# Fitting a nanobody to the helical face of an ArsR family regulator

The chemical problem at this site is that its helices mix nonpolar side chains with acidic and basic ones. A binder has to cover the greasy patches without leaving nearby charges stripped of water and short of partners. The target here was an ArsR family transcriptional regulator from Bacteroidota, possibly a single domain of it, and the binder was a 118-residue nanobody. All structures were modeled, so every effect on binding is a prediction and none was measured.

Target sequence: MNKHYASRFEEKPCLKSSSDIFRALAHPLRLRICAIIDEKNPACVQEIYDALRIEQSVASQHLRILRQANLVHTRRSGKFVYYLLDYAKLKRAEQIAGLFAGYVS

Starting nanobody: QVQLQESGGGLVQPGGSLRLSCAASGSGSTILLMGWYRQVPGKERELVATIFRRGPTFFADSARGRFTISRGNAKNTVYLQMNNLKPEDTAVYYCWSLDSSNPEAYTWGQGTQVTVSS

The predicted pose of the binder on its target:
């Protein structure tokens, strides 16, 4: 389903990338997941689904979407997988989107 | 429990500017993120902008380059500066927040009307 804005329509690369990032974060649950990861810095999947009182499978599905959008990274430590936000990518995407959106507005 | 109070809405001509404010009170806990949604009657509400505790901000495609989100000197206050407003920006704008004591649910303000028309 998430193929929708992979529309055949040609777009400027930074606007398309920013749309993908925004769509990944425009989901209410994914924003909350990112907020937990930001606070814990880093967070394991159990800390996320426990804090949000959601099923592990639901948390894992949304974390996969965030990872595929390159908004989170994983680090393994023993048996646990930890999630981190990519603050540099988020900052760059915001700056690039702001520049081009201002240009076309 | 966090309580949110919006202000700054109103009627403005196309190309004009407005600054929305949202003040959070009653918090004994960390506010993890704050932001703005908007809703046109009969449509789903949409995220406009958000600011995380540690820094990043995000904007909808329709808002990028025209809107900025910032934090004020007042305790837990967020501002949405809206420039070059267009008729399609007409909506009720809701402040929302997520705090660390109840991260499973957002807190919403009552909304403030923004109307862009000549």
């Amino acid at each position: 389903m998430n193929k929708h804005y992979a529309s055949r329509f040609e777009e400027k690369p930074c606007l398309k990338s920013s749309s993908d990032i925004f769509r990944a974060l425009a989901h209410p649950l994914r924003l909350r997941i990112c907020a937990i990861i930001d606070e814990k810095n880093p967070a394991c999947v159990q800390e996320i689904y426990d804090a949000l009182r959601i099923e592990q499978s639901v948390a894992s599905q949304h974390l996969r979407i965030l990872r595929q959008a390159n908004l989170v990274h994983t680090r393994r430590s023993g048996k646990f997988v930890y999630y981190l936000l990519d603050y540099a990518k988020l900052k760059r995407a915001e700056q690039i989107a702001g520049l081009f959106a201002g240009y076309v507005s | 429990q966090v309580q949110l109070q919006e202000s700054g809405g109103g009627l403005v001509q196309p190309g004009g500017s407005l600054r929305l404010s949202c003040a959070a009170s009653g918090s004994g806990s960390t506010i993890l993120l704050m932001g703005w949604y908007r809703q046109v009657p009969g449509k789903e509400r949409e995220l406009v902008a958000t600011i995380f505790r540690r820094g990043p901000t995000f904007f909808a495609d329709s808002a990028r380059g025209r809107f900025t989100i910032s934090r004020g000197n007042a305790k837990n206050t967020v501002y949405l500066q809206m420039n070059n407003l267009k008729p399609e920006d007409t909506a009720v704008y809701y402040c929302w927040s997520l705090d660390s004591s109840n991260p499973e649910a957002y807190t919403w303000g009552q909304g403030t009307q923004v109307t862009v028309s000549s």

Numbering runs sequentially along each chain and follows no antibody scheme. Substitutions are always in the nanobody, and target residues are labeled as such. Each step was made on the current lead, the best design up to that point, and compared with it.

## CDR3 and CDR1 around target R32 and A51

Step 1, L98Y in CDR3, was predicted to bind better than the starting design. The leucine had packed against target R32, and tyrosine kept that contact while also reaching target A35. A broad ring probably covered more of this helix, although the nanobody's P103 loosened its contact with target A51. Y98 was carried forward.

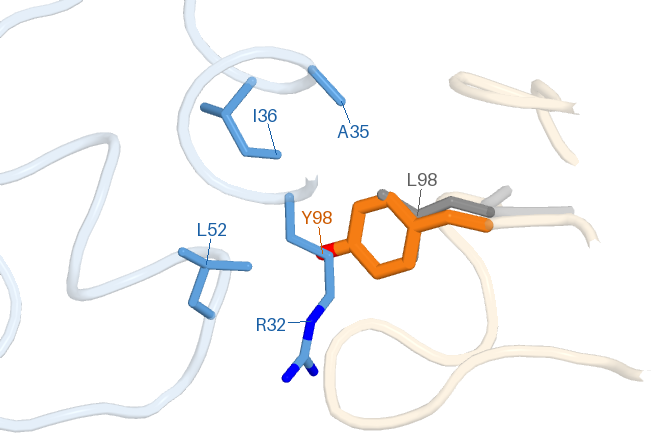
L98Y with target R32, A35, I36 and L52; close-ups show the old side chain in gray, the new one in orange and target residues in blue. Here and below, any dashes link polar atoms that lie close in one sampled model; the text counts only contacts that most of the models share.

In step 2, P103T in CDR3 left predicted binding about the same. Proline had only grazed target R32, A51, L52 and R53, whereas threonine hydrogen-bonded to the backbone of target A51. In the framework, D61 picked up polar contacts with target S19 and R23. Exposed polar contacts compete with water, which may explain the lack of benefit. The current lead stayed.

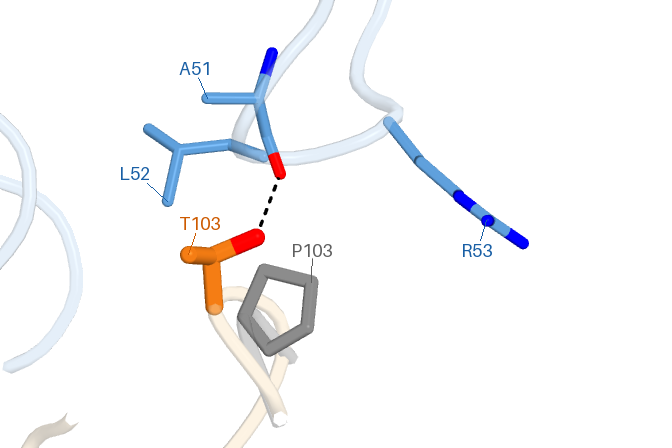
P103T beside target A51, L52 and R53.

Step 3 combined P103V/Y106P in CDR3 and was expected to be a weaker binder. V103 made a backbone hydrogen bond to target R32. However, Y106 had packed against target P28 and R32 and hydrogen-bonded to the P28 backbone, and proline held no lasting contact in its place. Losing the ring was a plausible cause, though the pair left that unproven. Neither substitution was kept.

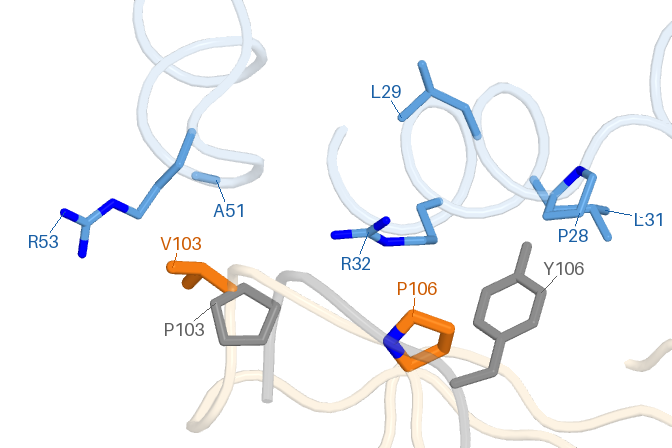
P103V/Y106P with target P28, L31, R32, A51 and R53.

Y98F, step 4, was about as likely to bind as the current lead, by the model. Phenylalanine retained the contacts with target R32 and A35 and added target I36 and L52. The tie suggested that the ring mattered more than its hydroxyl, and that extra contacts need not bring a gain. Y98 remained.

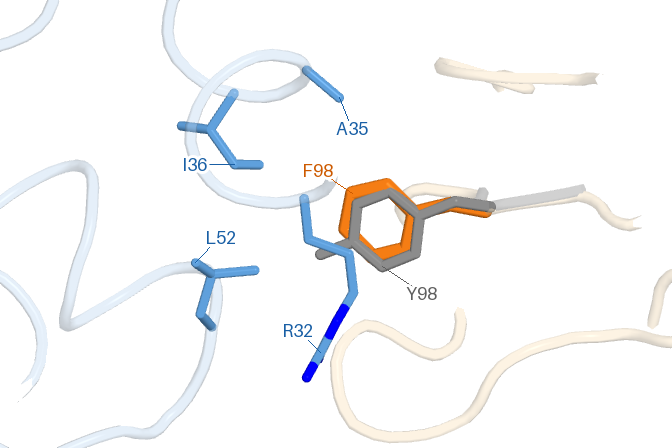
Y98F among target R32, A35, I36 and L52.

Step 5 tried L32F in CDR1, which was predicted to bind far worse. Leucine had rested against target E39, but the variant could not be placed reliably on the target. The larger, stiffer ring may not have fitted beside the helix, and it was dropped.

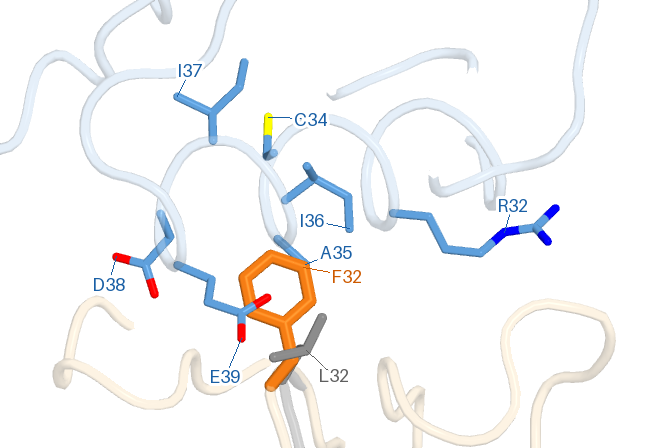
L32F laid onto the earlier design's pose, near target A35, I36, D38 and E39.

With P103L in step 6, the nanobody was expected to be a stronger binder. Proline's glancing contacts gave way to leucine packing against target A51, and the nanobody's L32 gained contact with target I36. Leucine's longer nonpolar side chain apparently bridged a gap that proline had left open. This became the current lead.

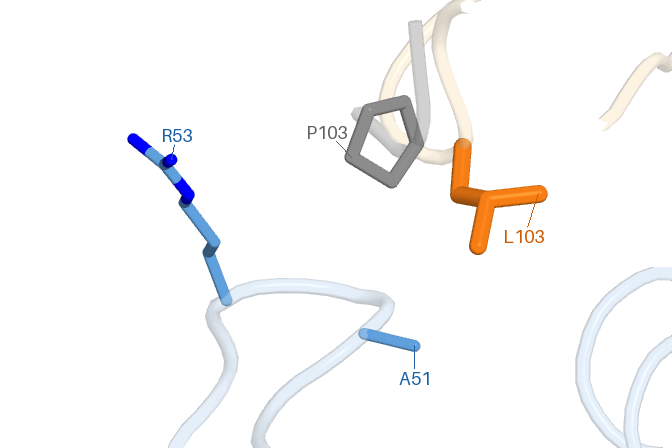
P103L next to target A51 and R53.

Step 7, Y106I, was less likely to bind, by the model. Tyrosine had lain against target R32, which isoleucine only brushed, and nanobody contacts with target I36, N41 and E94 also disappeared. A flat ring can lie along an arginine in a way that a branched aliphatic group cannot, which could account for the loss. Y106 stayed.

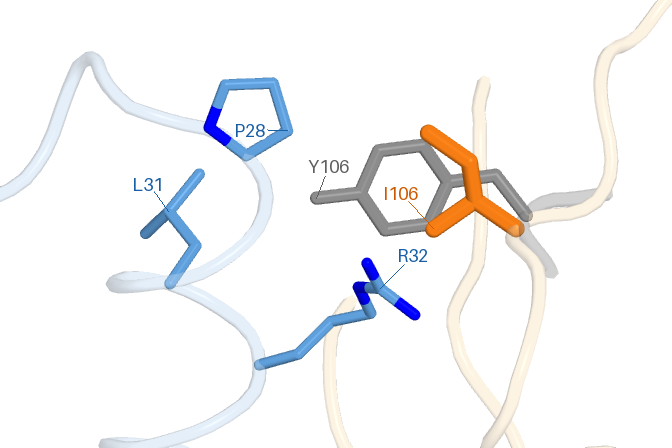
Y106I with target P28, L31 and R32.

## CDR2 around target D38 and F22

The CDR2 pair F52L/R54Y, step 8, was predicted to bind far worse and was discarded. F52 had covered target L31, C34, A35 and D38. R54 had formed hydrogen bonds with target D38 and packed against target N41 and Y87. The variant had no dependable pose, and the damage could not be assigned to either substitution.

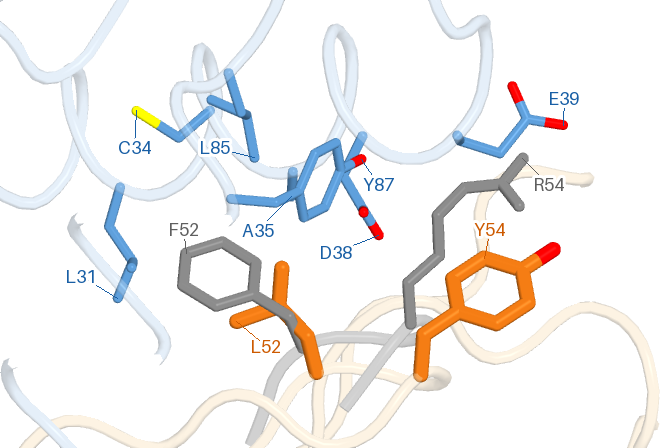
F52L/R54Y laid onto the earlier design's pose, with target L31, C34, A35, D38 and Y87.

Step 9 made F52I alone, giving what was expected to be a weaker binder. Isoleucine kept contact with target D38 but lost target L31, C34 and A35, and new nanobody contacts with target F22 and E94 did not compensate. This patch seemed to need the reach of a ring as well as hydrophobicity, so F52 was retained.

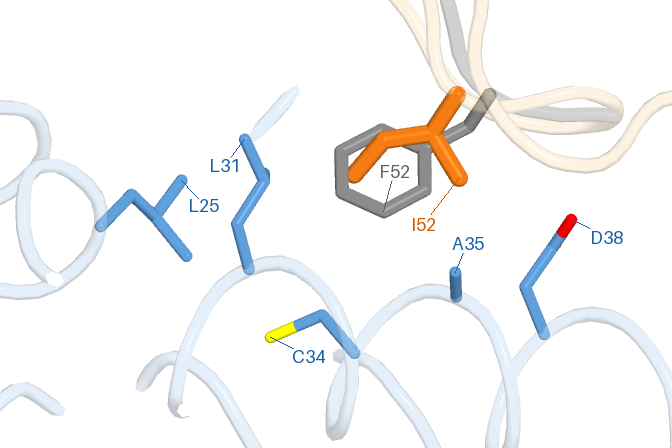
F52I facing target L31, C34, A35 and D38.

In step 10, F58L/Y106R, spanning CDR2 and CDR3, was much less likely to bind, by the model. L58 still packed against target F22 and L25, as phenylalanine had. R106 lost tyrosine's contact with target R32 and found no stable replacement. Repulsion between the arginines was a reasonable suspect, but a cost from the smaller residue at 58 could not be excluded. Both were rejected.

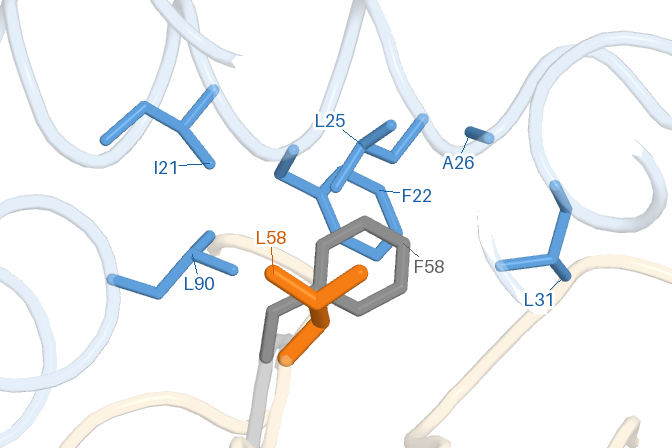
F58L with target I21, F22, L25 and A26.

## The CDR loops along the target helices

L32Q in CDR1, step 11, was expected to be a far weaker binder. In the current lead, leucine lay against target A35, I36 and E39, while the glutamine variant gave no trustworthy complex. A polar amide probably suited this partly nonpolar surface poorly. Given the phenylalanine result, both shape and hydrophobicity seemed to count, and L32 stayed.

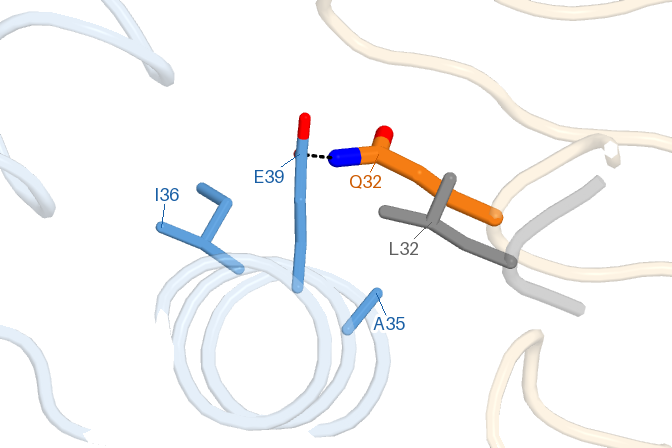
L32Q beside target A35, I36 and E39.

Step 12, L103A in CDR3, was predicted to bind worse. Alanine made a backbone hydrogen bond to target R32 but gave up the packing against target A51. The nanobody's L32 also lost target A35 and I36. A methyl group was presumably too short to do leucine's job, so L103 was kept.

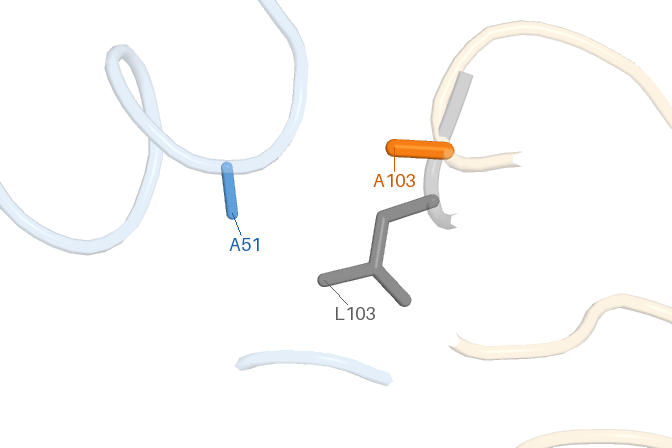
L103A opposite target A51.

For step 13, R54P/F58N in CDR2, the model made binding much less likely. R54 had hydrogen-bonded to target D38 and F58 had covered target F22 and L25, but the variant found no convincing pose. Proline lacks a backbone NH and asparagine is a poor partner for nonpolar surface, so either could have been responsible. The current lead was unchanged.

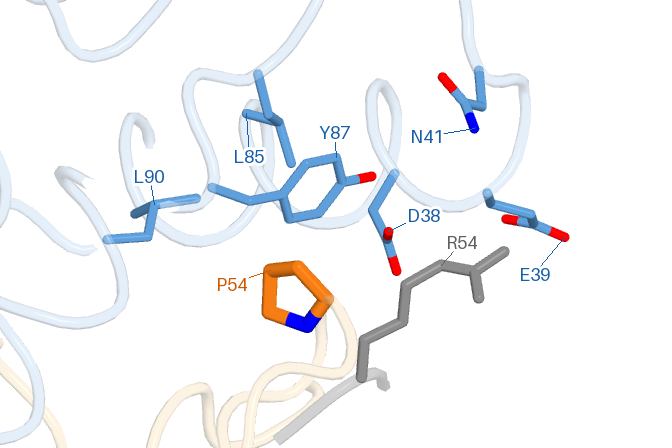
R54P laid near target D38, E39, N41 and Y87.

Step 14 paired L32V/L103V and was predicted to bind far worse. The leucines had reached target A35, I36 and E39 from CDR1 and target A51 from CDR3. With valines, the binding geometry was uncertain. Their shorter, beta-branched side chains may have fallen short at either site or both, and neither was adopted.

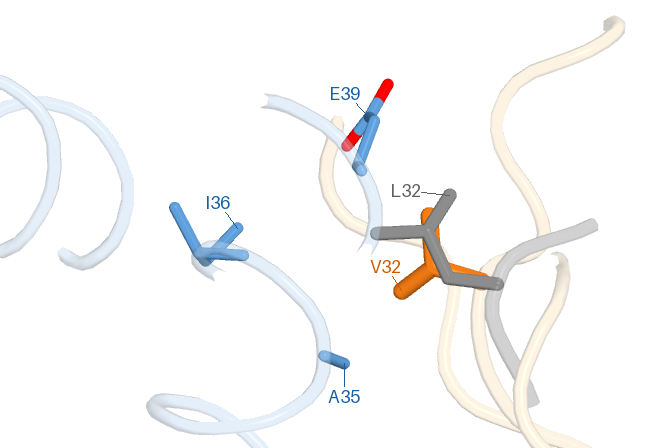
L32V with target A35, I36 and E39.

F52S/Y98L, step 15, was expected to be a much weaker binder and was set aside. It removed the CDR2 ring over target L31, C34, A35 and D38 along with the CDR3 ring over target R32 and A35, and no reliable pose remained. This agreed with steps 1 and 9, which had each favored the aromatic residue, but did not show how the loss was shared.

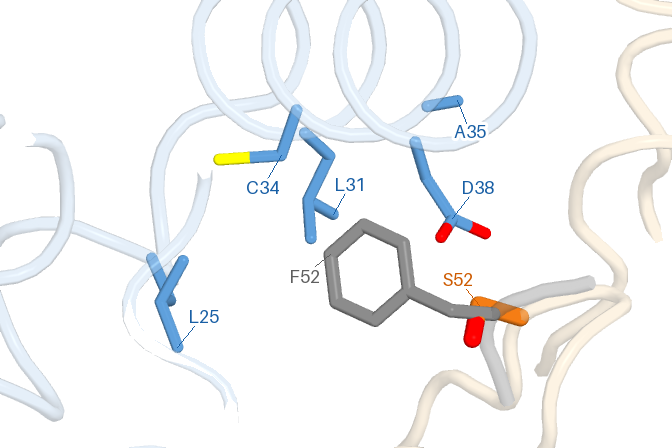
F52S with target L31, C34, A35 and D38.

In step 16, F58E in CDR2 was far less likely to bind, by the model. Phenylalanine had packed against target F22 and L25, and the glutamate variant could not be positioned with confidence. Burying a carboxylate against those side chains would probably cost hydration with little in return. F58 stayed.

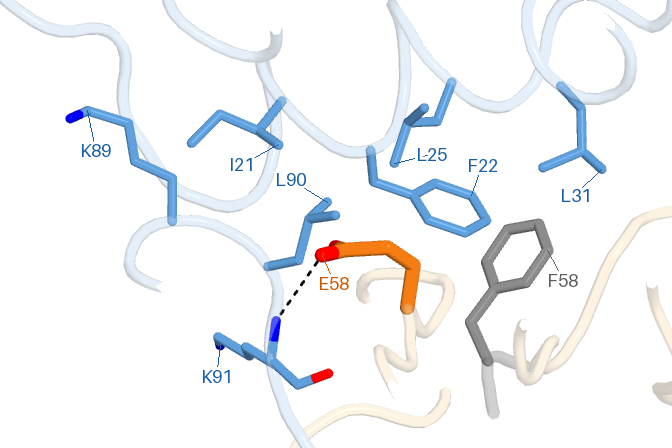
F58E near target I21, F22, L25 and L90.

Step 17, L103G, was predicted to bind far worse. Where leucine had packed against target A51, glycine merely skimmed target A51, L52 and R53. Farther away, the nanobody's F52 and the backbone of R54 lost contacts with target D38. Removing the side chain and loosening CDR3 may have unsettled the wider interface, and glycine was not kept.

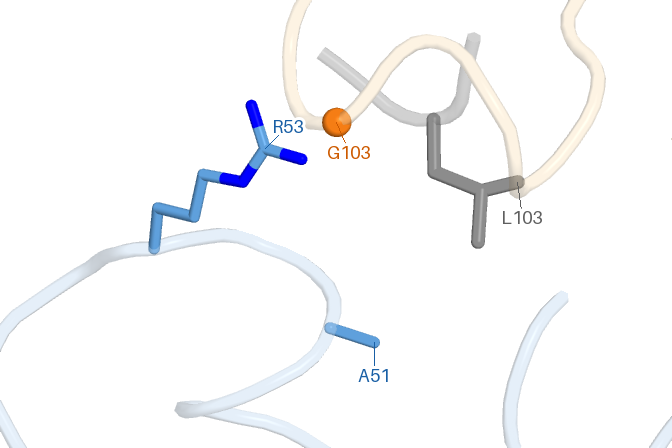
L103G beside target A51 and R53.

## CDR2 near target Y87, and CDR3 near target P28

Step 18, P56I in CDR2, was expected to be a stronger binder. Isoleucine preserved proline's packing against target Y87 and L90 and extended it to target K91. Lysine has a hydrocarbon stem below its charge, and covering that stem may have supplied the gain. I56 joined the current lead.

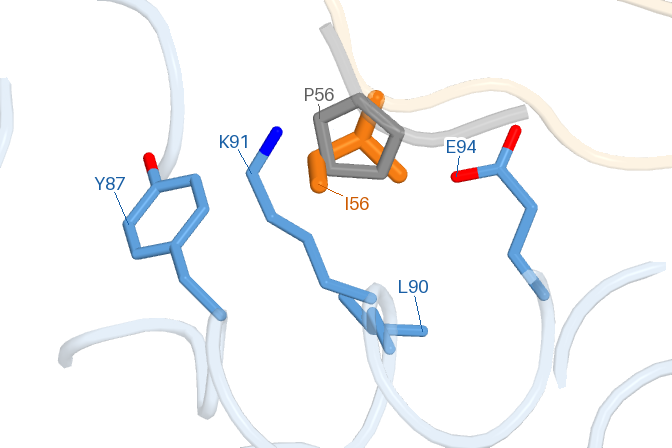
P56I with target Y87, L90, K91 and E94.

In step 19, R54S/Y106F was predicted to bind better, and both substitutions were kept. Serine gave up arginine's contacts with target E39 and N41 but hydrogen-bonded to target D38 through both its backbone and side chain. F106 packed against target P28 as well as the target R32 that tyrosine had touched. The nanobody's F59 backbone and R64 gained polar contacts with target E94, while its T57 lost one, and its L32 and F52 lost target I36 and L31, respectively. A compact partner for the aspartate and a ring retained at 106 both made chemical sense, but neither was tested alone.

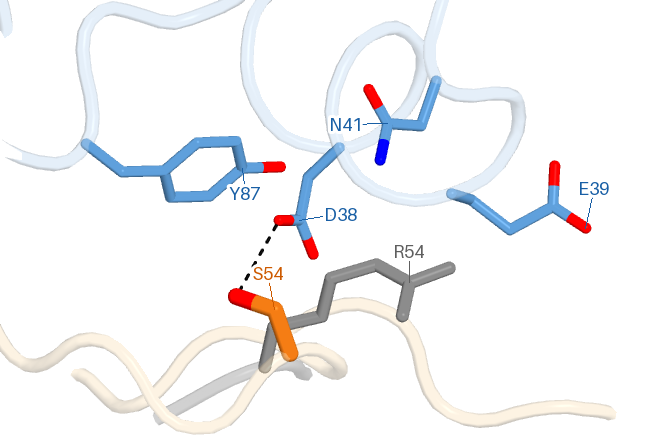
R54S with target D38, E39, N41 and Y87.

## The whole interface

The best design overall carried R54S/P56I/L98Y/P103L/Y106F. It was predicted to bind far better than the starting nanobody, and its interface was modeled with confidence.

Final nanobody: QVQLQESGGGLVQPGGSLRLSCAASGSGSTILLMGWYRQVPGKERELVATIFRSGITFFADSARGRFTISRGNAKNTVYLQMNNLKPEDTAVYYCWSYDSSNLEAFTWGQGTQVTVSS

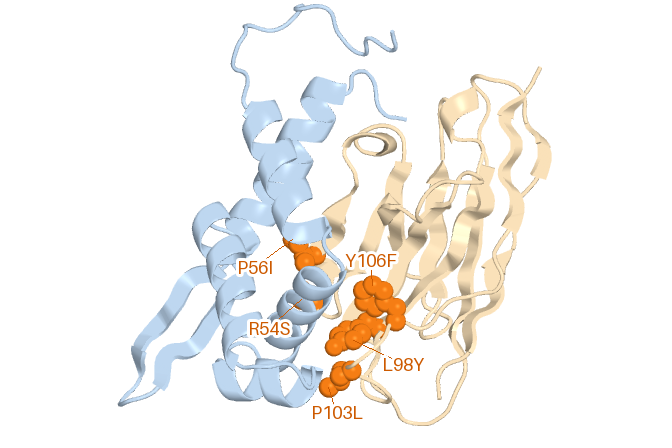
The final complex, with the target in pale blue, the nanobody in pale orange and side chains that differ from the start as orange spheres.

## What this target wants from a binder

The predictions favored aromatic rings along the target helices: F52 over target C34, A35 and D38, F58 over target I21, F22 and L25, and tyrosine or phenylalanine at 98 and 106 against target R32. Around those rings they favored aliphatic side chains of the appropriate reach, with leucine at 32 by target E39, leucine at 103 against target A51, and isoleucine at 56 against target Y87, L90 and K91.

Position 54 hydrogen-bonded to target D38 and did not need a positive charge, at least alongside F106. The final model also paired the nanobody's D61 with target S19, R64 with target E94 and E104 with target R53, though those positions were never varied.

The predictions argued against giving up the rings at 52, 98 or 106, putting a negative charge at 58, making 32 bulkier or polar, and trimming 103 to alanine or glycine. Overall, they favored well-fitted nonpolar packing, with polar groups placed where the target offered a partner.